Scientist: The target is a helix-turn-helix domain-containing protein from Rhizobiaceae: MTPRDLLAWNVRKLRVQRGLSQERLALEAGLERVSISQLERKRVNLGIDSLGKIANVLDCKVCELLIEPADGEKAPTNLRRGRRP

The starting antibody Fv, with its heavy (HC) and light (LC) chains each numbered sequentially, is: VH: QVQLVQSGAEVKKPGSSVKVSCKASGYNSTKGNVNWVRQAPGQGLEYLGIIWTADGETNYNEKFKGRVTITADKSTSTAYMELSSLRSEDTAVYYCARLVFNPASGGGLEYVWGQGTMVTVSS VL: DVVMTQSPLSLPVTLGQPASISCRSSQSLVDSEGANLLYWFQQRPGQSPRRLIYQASNLDSGVPDRFSGSGSGTDFTLKISRVEAEDVGVYYCMQYYQVLRTFGQGTKLEIK

Co-folded model of the target and the binder:
Amino acid sequence: MTPRDLLAWNVRKLRVQRGLSQERLALEAGLERVSISQLERKRVNLGIDSLGKIANVLDCKVCELLIEPADGEKAPTNLRRGRRP
Amino acid sequence: QVQLVQSGAEVKKPGSSVKVSCKASGYNSTKGNVNWVRQAPGQGLEYLGIIWTADGETNYNEKFKGRVTITADKSTSTAYMELSSLRSEDTAVYYCARLVFNPASGGGLEYVWGQGTMVTVSS
Amino acid sequence: DVVMTQSPLSLPVTLGQPASISCRSSQSLVDSEGANLLYWFQQRPGQSPRRLIYQASNLDSGVPDRFSGSGSGTDFTLKISRVEAEDVGVYYCMQYYQVLRTFGQGTKLEIK
């Protein structure tokens, strides 16, 4: 997986576990509203400082955004409507 | 459990400054953003501003522009709000608040408030 | 700035009866994923506020199911199906759609 593949995977996994929408995560991280959507679509090259802001909100280390998923782990799915804290 | 503990009540003279602290304890006490809100006696809640602890960026309510400074010290898990040029109408309870991840709550986010700090401005 | 307007500002209620509080925003609070970014808070006398509802309609953990939230876009309602003595306090809506969060004026709920 490329770095963009890993970021898209891990950010979606972690934010869904925490009940954060893409836009809510962006706002809580102090990023542009579309930043997480673009990251998960692999359409942007975010800098290291932006990854730090994301990790800060997700309560993880930056390196956890780049961890390879386990063999056979299913791709994370987005939040269902109405279940975003 | 995450708790926000604020500094004690203060009595100030007009024209002076006050600095209120908000210390986070428990899980993830060093991360996220910190919101500041005040409430004058018998009045509603009024938003002051926010700090993002990752980079120290802030956003302030324009009503308080130039008088409010919000800072954070990650090494002590403490955020600060300083209000300068105090007036009698700044007499209020000052609150900090955070949206925090609590793993014990089944992965949910909690909105946690500090206990409040009474600031009285009088001659 | 997003202006939040609550009504009524004072709400005397008989124990066991329903209560309803309205909150209106000056602009839509719906995000790109269809969520309404509105909190309801309860502040009991002498206490810090407590979140009751997030995203306009979802109950926070530990909040009794006699509380409910509804509405979409610009018009929102908090309801209590049967008011109990512990429900006395002031209720606030707050939008978190914009970085600059703003509150409604508050609704003081009192027992008659």

Colleague: All the structures and binding effects here are computed predictions, not measurements.

Scientist: I only have budget for variants that improve binding. Does HC K31H qualify?

Colleague: It doesn't; predicted binding is flat. In CDR-H1, the lysine forms a salt bridge with target D59, lies against target N56 and hydrogen-bonds to the backbone of target C60. The shorter, mostly neutral histidine only grazes N56. LC E33 gains a contact with target Q22, but it is unclear why the losses cost so little. Lysine stays.

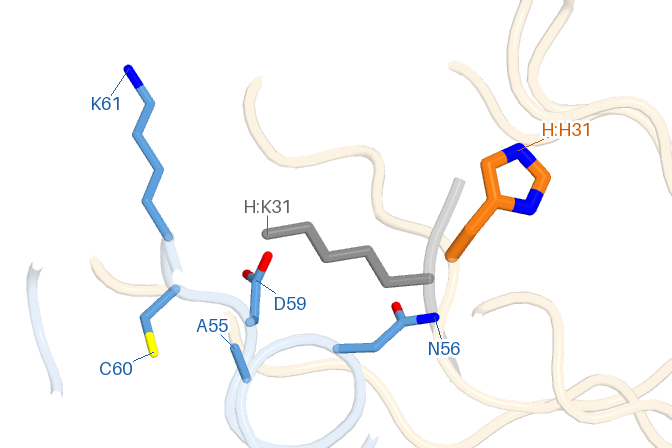
HC K31H near target N56, D59 and C60, with the old side chain gray, the new one orange and target residues blue. Each close-up shows one of several predicted models, with close polar atoms joined by dashes; the text follows the consensus of the predictions, so the two can differ.

Scientist: Which direction does binding move with HC A54H and LC Y54L together?

Colleague: Downward, in the prediction. HC A54 in CDR-H2 rests against target K53 and N56, while LC Y54 in the framework touches target P85. The variant has no reliable modelled pose. Histidine may crowd the alanine's spot, or leucine may fit the proline less well, but I can't separate the two. Neither is kept.

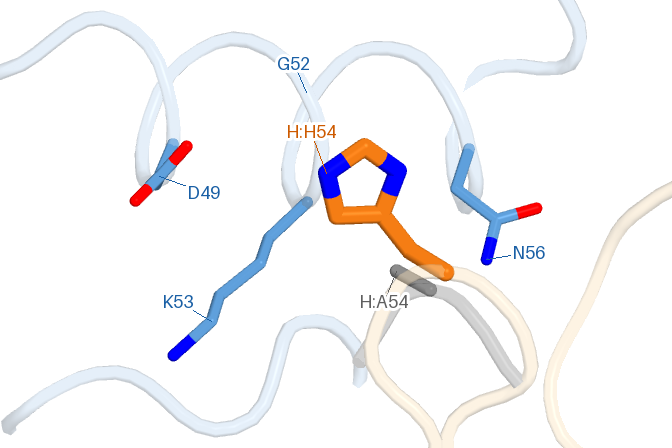
HC A54H beside target G52, K53 and N56.

Scientist: Would LC Y39R strengthen how the binder grips the target?

Colleague: No, it is predicted to weaken the grip. This CDR-L1 tyrosine hydrogen-bonds to target R24. The variant's placement is uncertain, but an arginine facing another arginine plausibly trades that bond for repulsion. Tyrosine stays.

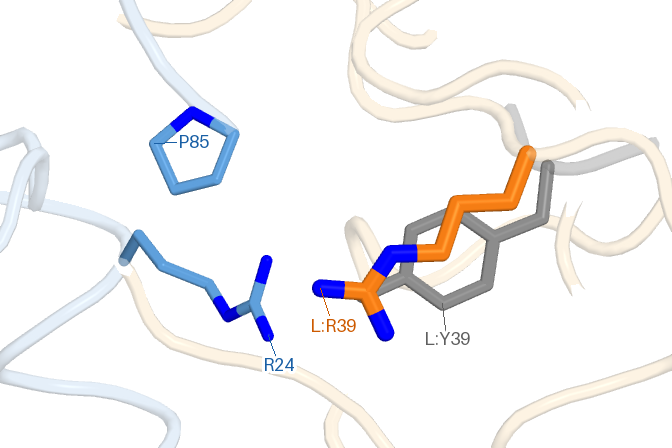
LC Y39R with target R24 and P85.

Scientist: Quick question: does HC E57K make the binder bind better?

Colleague: Yes, predicted binding goes up, making this the best design so far. The local contacts don't explain it: the CDR-H2 glutamate hardly reaches target K53, and lysine puts a like charge near it. Elsewhere, LC E33 gains a salt bridge to target R15 and contact with target Q22, while HC K31 loses its packing against target D59 and LC S32 loses a hydrogen bond to target E23. The benefit may be indirect.

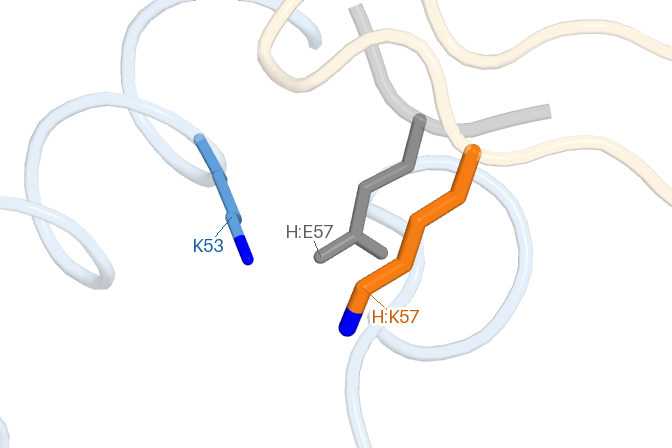
HC E57K next to target K53.

Scientist: Does HC G108I earn a place in my budget?

Colleague: It does; computed binding goes up, and the swap is carried forward. The glycine in CDR-H3 just brushes target R18, and isoleucine extends that light touch across target Q17, R18 and G19. LC S32 also recovers its hydrogen bond to target E23. With so little direct contact, isoleucine may help by restricting a loop that glycine leaves flexible.

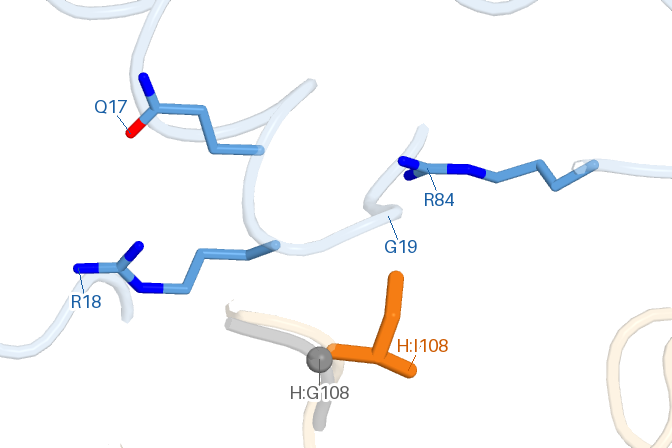
HC G108I alongside target Q17, R18 and G19.

Scientist: Which way does binding move with LC Y96R?

Colleague: The prediction points downward, so the swap is dropped. This CDR-L3 tyrosine lies against target R24 and hydrogen-bonds to it through its own backbone. Arginine gains a salt bridge to target E28 but sets a positive charge beside R24. Although LC Y54 gains contact with target P85 and LC R101 is no longer close to R24, the lost packing and new repulsion seem to matter more.

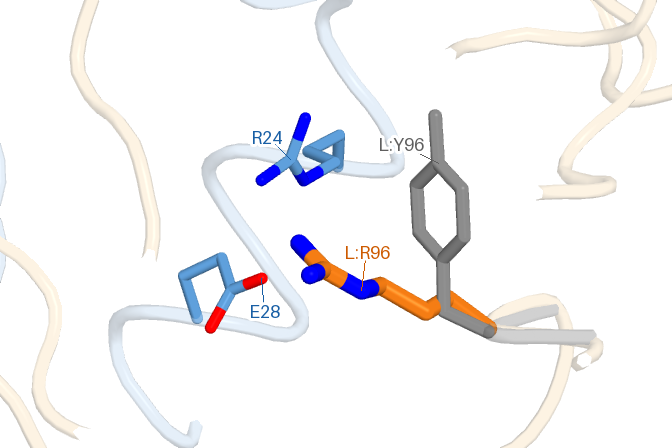
LC Y96R with target R24 and E28.

Scientist: Would HC N33K plus HC W52R tighten the grip?

Colleague: No, the modelled grip is far weaker. HC N33 in CDR-H1 hydrogen-bonds to both the side chain and backbone of target E28. HC W52 in CDR-H2 bonds to the backbone of target L27 and E28 and covers target A29 and G30. No trustworthy pose emerges for the variant. Long, charged side chains probably can't reproduce that close fit, even near a glutamate, though neither swap can be blamed alone. Both are dropped.

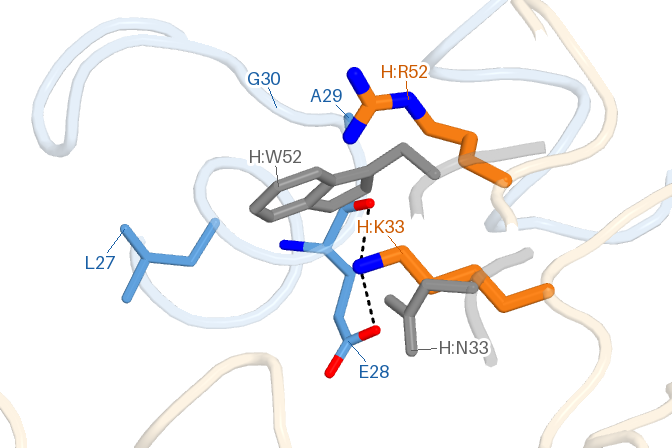
HC N33K and HC W52R around target L27, E28, A29 and G30.

Scientist: Does LC D31H make it bind better?

Colleague: No, it is predicted to bind far worse. In the best design so far, this CDR-L1 aspartate hydrogen-bonds to target S21 and sits against target E23 despite their shared charge. The histidine variant can't be placed with confidence. Its bulkier ring may disrupt the bond to S21, so removing a like-charge pair is no guarantee of a gain. Aspartate stays.

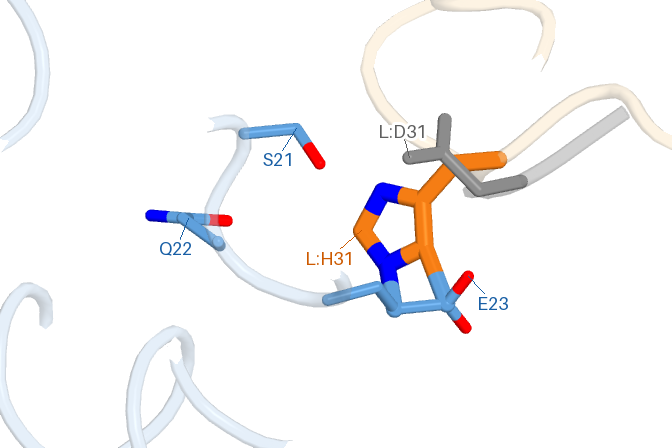
LC D31H near target S21, Q22 and E23.

Scientist: If I pay only for improved binding, does HC D55Y qualify?

Colleague: It doesn't; predicted binding falls sharply. The CDR-H2 aspartate forms a salt bridge with target K53. Tyrosine still touches that lysine and hydrogen-bonds to its backbone, but can't pair with its charge. LC S32 also loses its backbone hydrogen bond to target E23. The salt bridge appears to be worth more than its neutral replacement, and aspartate remains.

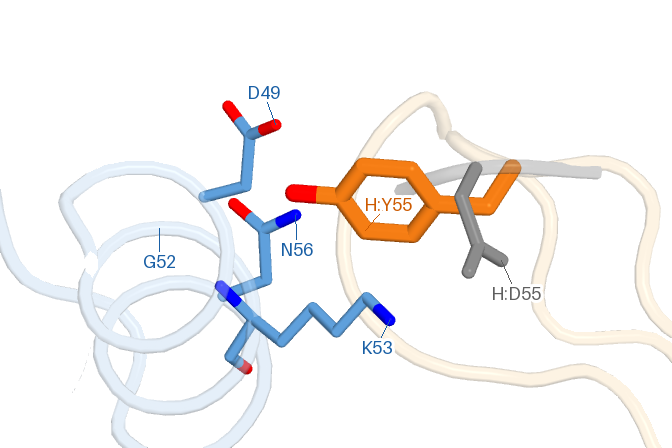
HC D55Y beside target G52, K53 and N56.

Scientist: Where does binding go with LC S32P?

Colleague: Downward, as modelled. This CDR-L1 serine hydrogen-bonds to target E23 through both its backbone and its side chain, whereas proline merely rests against E23. Proline has neither a backbone NH nor a hydroxyl to offer, which likely explains the loss. Serine is kept.

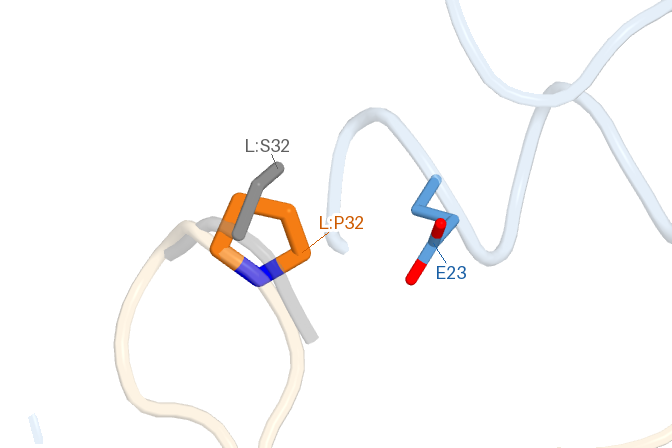
LC S32P next to target E23.

Scientist: Would LC S57N strengthen the hold on the target?

Colleague: No, predicted binding stays roughly where it was. The CDR-L2 serine only skims target G82, and asparagine makes no consistent contact. The position seems too peripheral for this swap to matter, and the best design so far is unchanged.

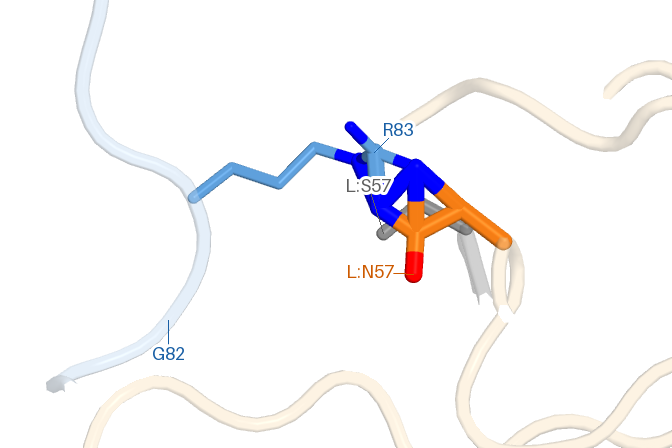
LC S57N with target G82 and R83.

Scientist: Quick one: does HC F101P improve binding?

Colleague: Yes, computed binding rises, and this becomes the best design so far. Proline sits against target R18 and D59, as phenylalanine does, so this CDR-H3 position apparently needs no aromatic ring. Two hydrogen bonds appear, from the backbone of HC G107 to target R18 and from that of LC E33 to target R81. Proline's rigidity may favor a loop shape that presents its backbone to R18.

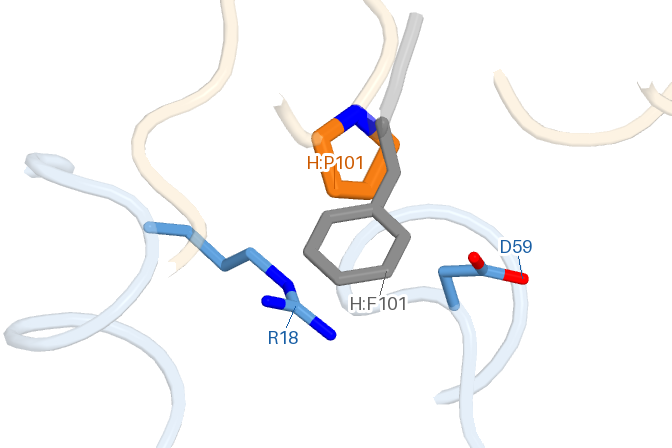
HC F101P near target R18 and D59.

Scientist: On this updated design, does LC Y96R qualify for the budget?

Colleague: It doesn't; here predicted binding drops steeply. Arginine again trades the packing and backbone bond at target R24 for a like-charge encounter and a salt bridge to target E28. HC T53 and HC A54 gain contacts with target N56, as does LC V99 with target L27. However, HC W52 loses its bond to the L27 backbone, and HC I108 loses a backbone-to-backbone bond with target Q17. Those losses may deepen the penalty, and the swap is set aside.

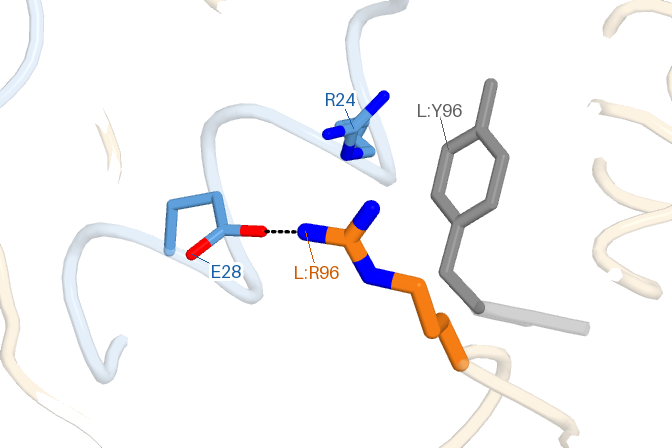
LC Y96R beside target R24 and E28.

Scientist: Which direction does binding move with LC Y96V?

Colleague: Upward, by the prediction, so valine is carried forward. It keeps the packing against target R24, and LC L37 now touches that arginine too. This comes despite losing the backbone bond to R24 and a hydrogen bond from HC Y27 to target D59. Taken together, tyrosine, arginine and valine suggest that this spot suits an uncharged side chain, with a compact one perhaps letting LC L37 close in.

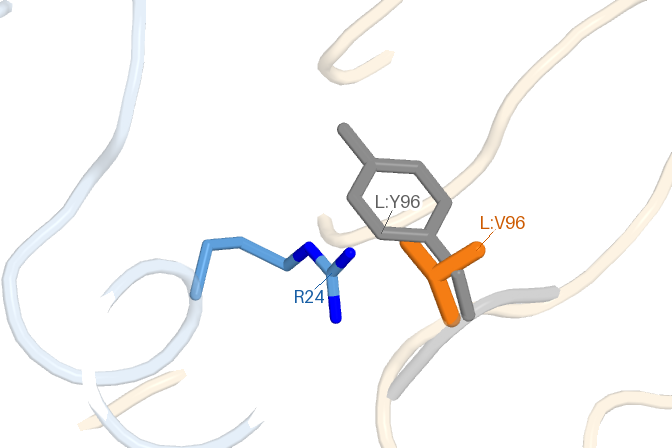
LC Y96V next to target R24.

Scientist: Would LC A35I with LC Y97Q strengthen the grip?

Colleague: Yes, the pair strengthens predicted binding, and both are kept. In CDR-L1, alanine scarcely reaches target S21, while the larger isoleucine fits against target S21 and R81. In CDR-L3, glutamine gives up tyrosine's packing and backbone bond with target R33, only brushing it and target L27, while LC V99 gains contact with L27. The added packing may outweigh the loss, but neither swap can be credited alone.

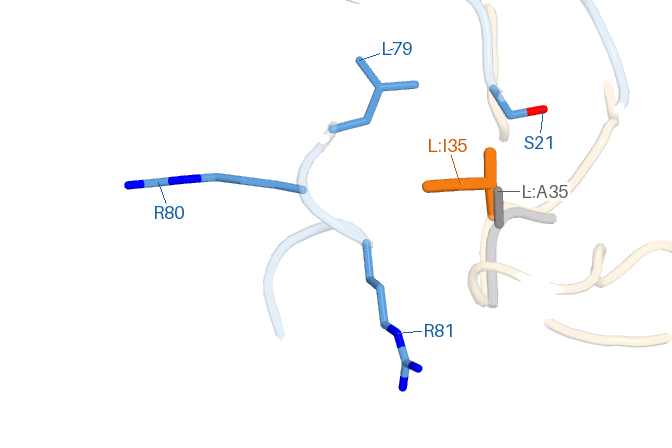
LC A35I with target S21, L79, R80 and R81.

Scientist: Does HC L109N make the binder bind better?

Colleague: No, it is expected to bind worse. This CDR-H3 leucine lies against target R18 and L20 and shares a backbone-to-backbone hydrogen bond with R18. Asparagine preserves the R18 contacts but loses L20, probably because a polar amide is a poor partner for that hydrophobic side chain. Leucine stays.

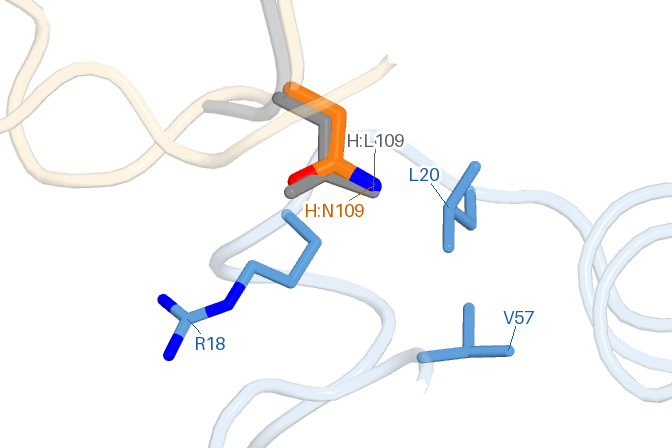
HC L109N near target R18, L20 and V57.

Scientist: Is HC L109D worth spending budget on?

Colleague: It isn't; modelled binding is far weaker. Aspartate keeps the contacts with target R18 and adds a salt bridge to it, but also loses target L20. Some contacts appear elsewhere, including a salt bridge from HC K31 to target D59, while hydrogen bonds to target R18, N56 and C60 disappear. Placing a charge beside L20 likely costs even more than placing an amide there, so leucine remains.

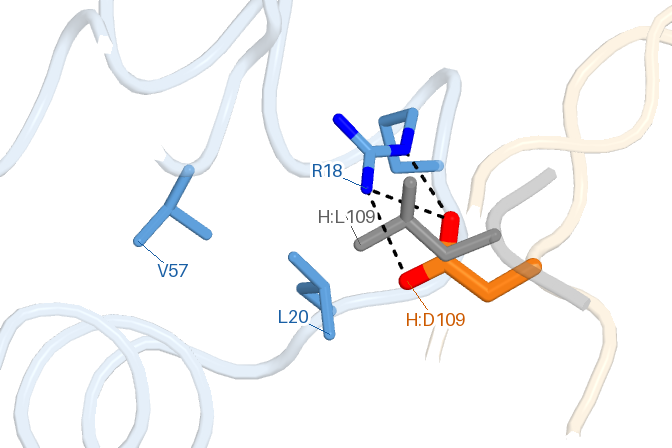
HC L109D near target R18, L20 and V57.

Scientist: Which design comes out best overall?

Colleague: The one carrying HC E57K, F101P and G108I with LC A35I, Y96V and Y97Q. It is predicted to bind far better than the start, with a confidently modelled interface. Its sequence is: VH: QVQLVQSGAEVKKPGSSVKVSCKASGYNSTKGNVNWVRQAPGQGLEYLGIIWTADGKTNYNEKFKGRVTITADKSTSTAYMELSSLRSEDTAVYYCARLVPNPASGGILEYVWGQGTMVTVSS VL: DVVMTQSPLSLPVTLGQPASISCRSSQSLVDSEGINLLYWFQQRPGQSPRRLIYQASNLDSGVPDRFSGSGSGTDFTLKISRVEAEDVGVYYCMQVQQVLRTFGQGTKLEIK

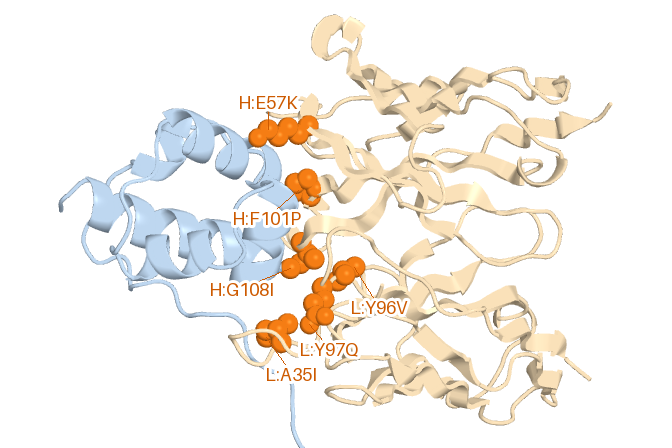
The whole final complex, with the target pale blue, the binder pale orange and side chains that differ from the start as orange spheres.

Scientist: So what does this target want from a binder?

Colleague: The predictions favor closely fitted polar contacts. HC D55 supplies a negative charge for target K53, and HC N33 and W52 offer an amide and an aromatic hydrogen-bond donor to the target stretch from L27 to G30. LC D31 and S32 provide small hydrogen-bonding side chains for target S21 and E23. The final model also pairs LC E33 with target R15 and LC R101 with target E28, though no swap tests those positions.

Around these, the predictions favor nonpolar packing: leucine at HC 109 against target L20, compact valine at LC 96 against target R24, and possibly isoleucine at LC 35, which is judged only alongside LC Q97. They also prefer proline at HC 101 and isoleucine at HC 108, which may steady CDR-H3 as its backbone bonds to target Q17 and R18.

They disfavor arginine at LC 39 or 96, polar or charged replacements at HC 109, histidine at LC 31, proline at LC 32 and giving up the HC D55 salt bridge. Charge alone is a poor guide to predicted binding: lysine is favored at HC 57 despite target K53 nearby, while new salt bridges at LC 96 and HC 109 don't make up for the packing they displace.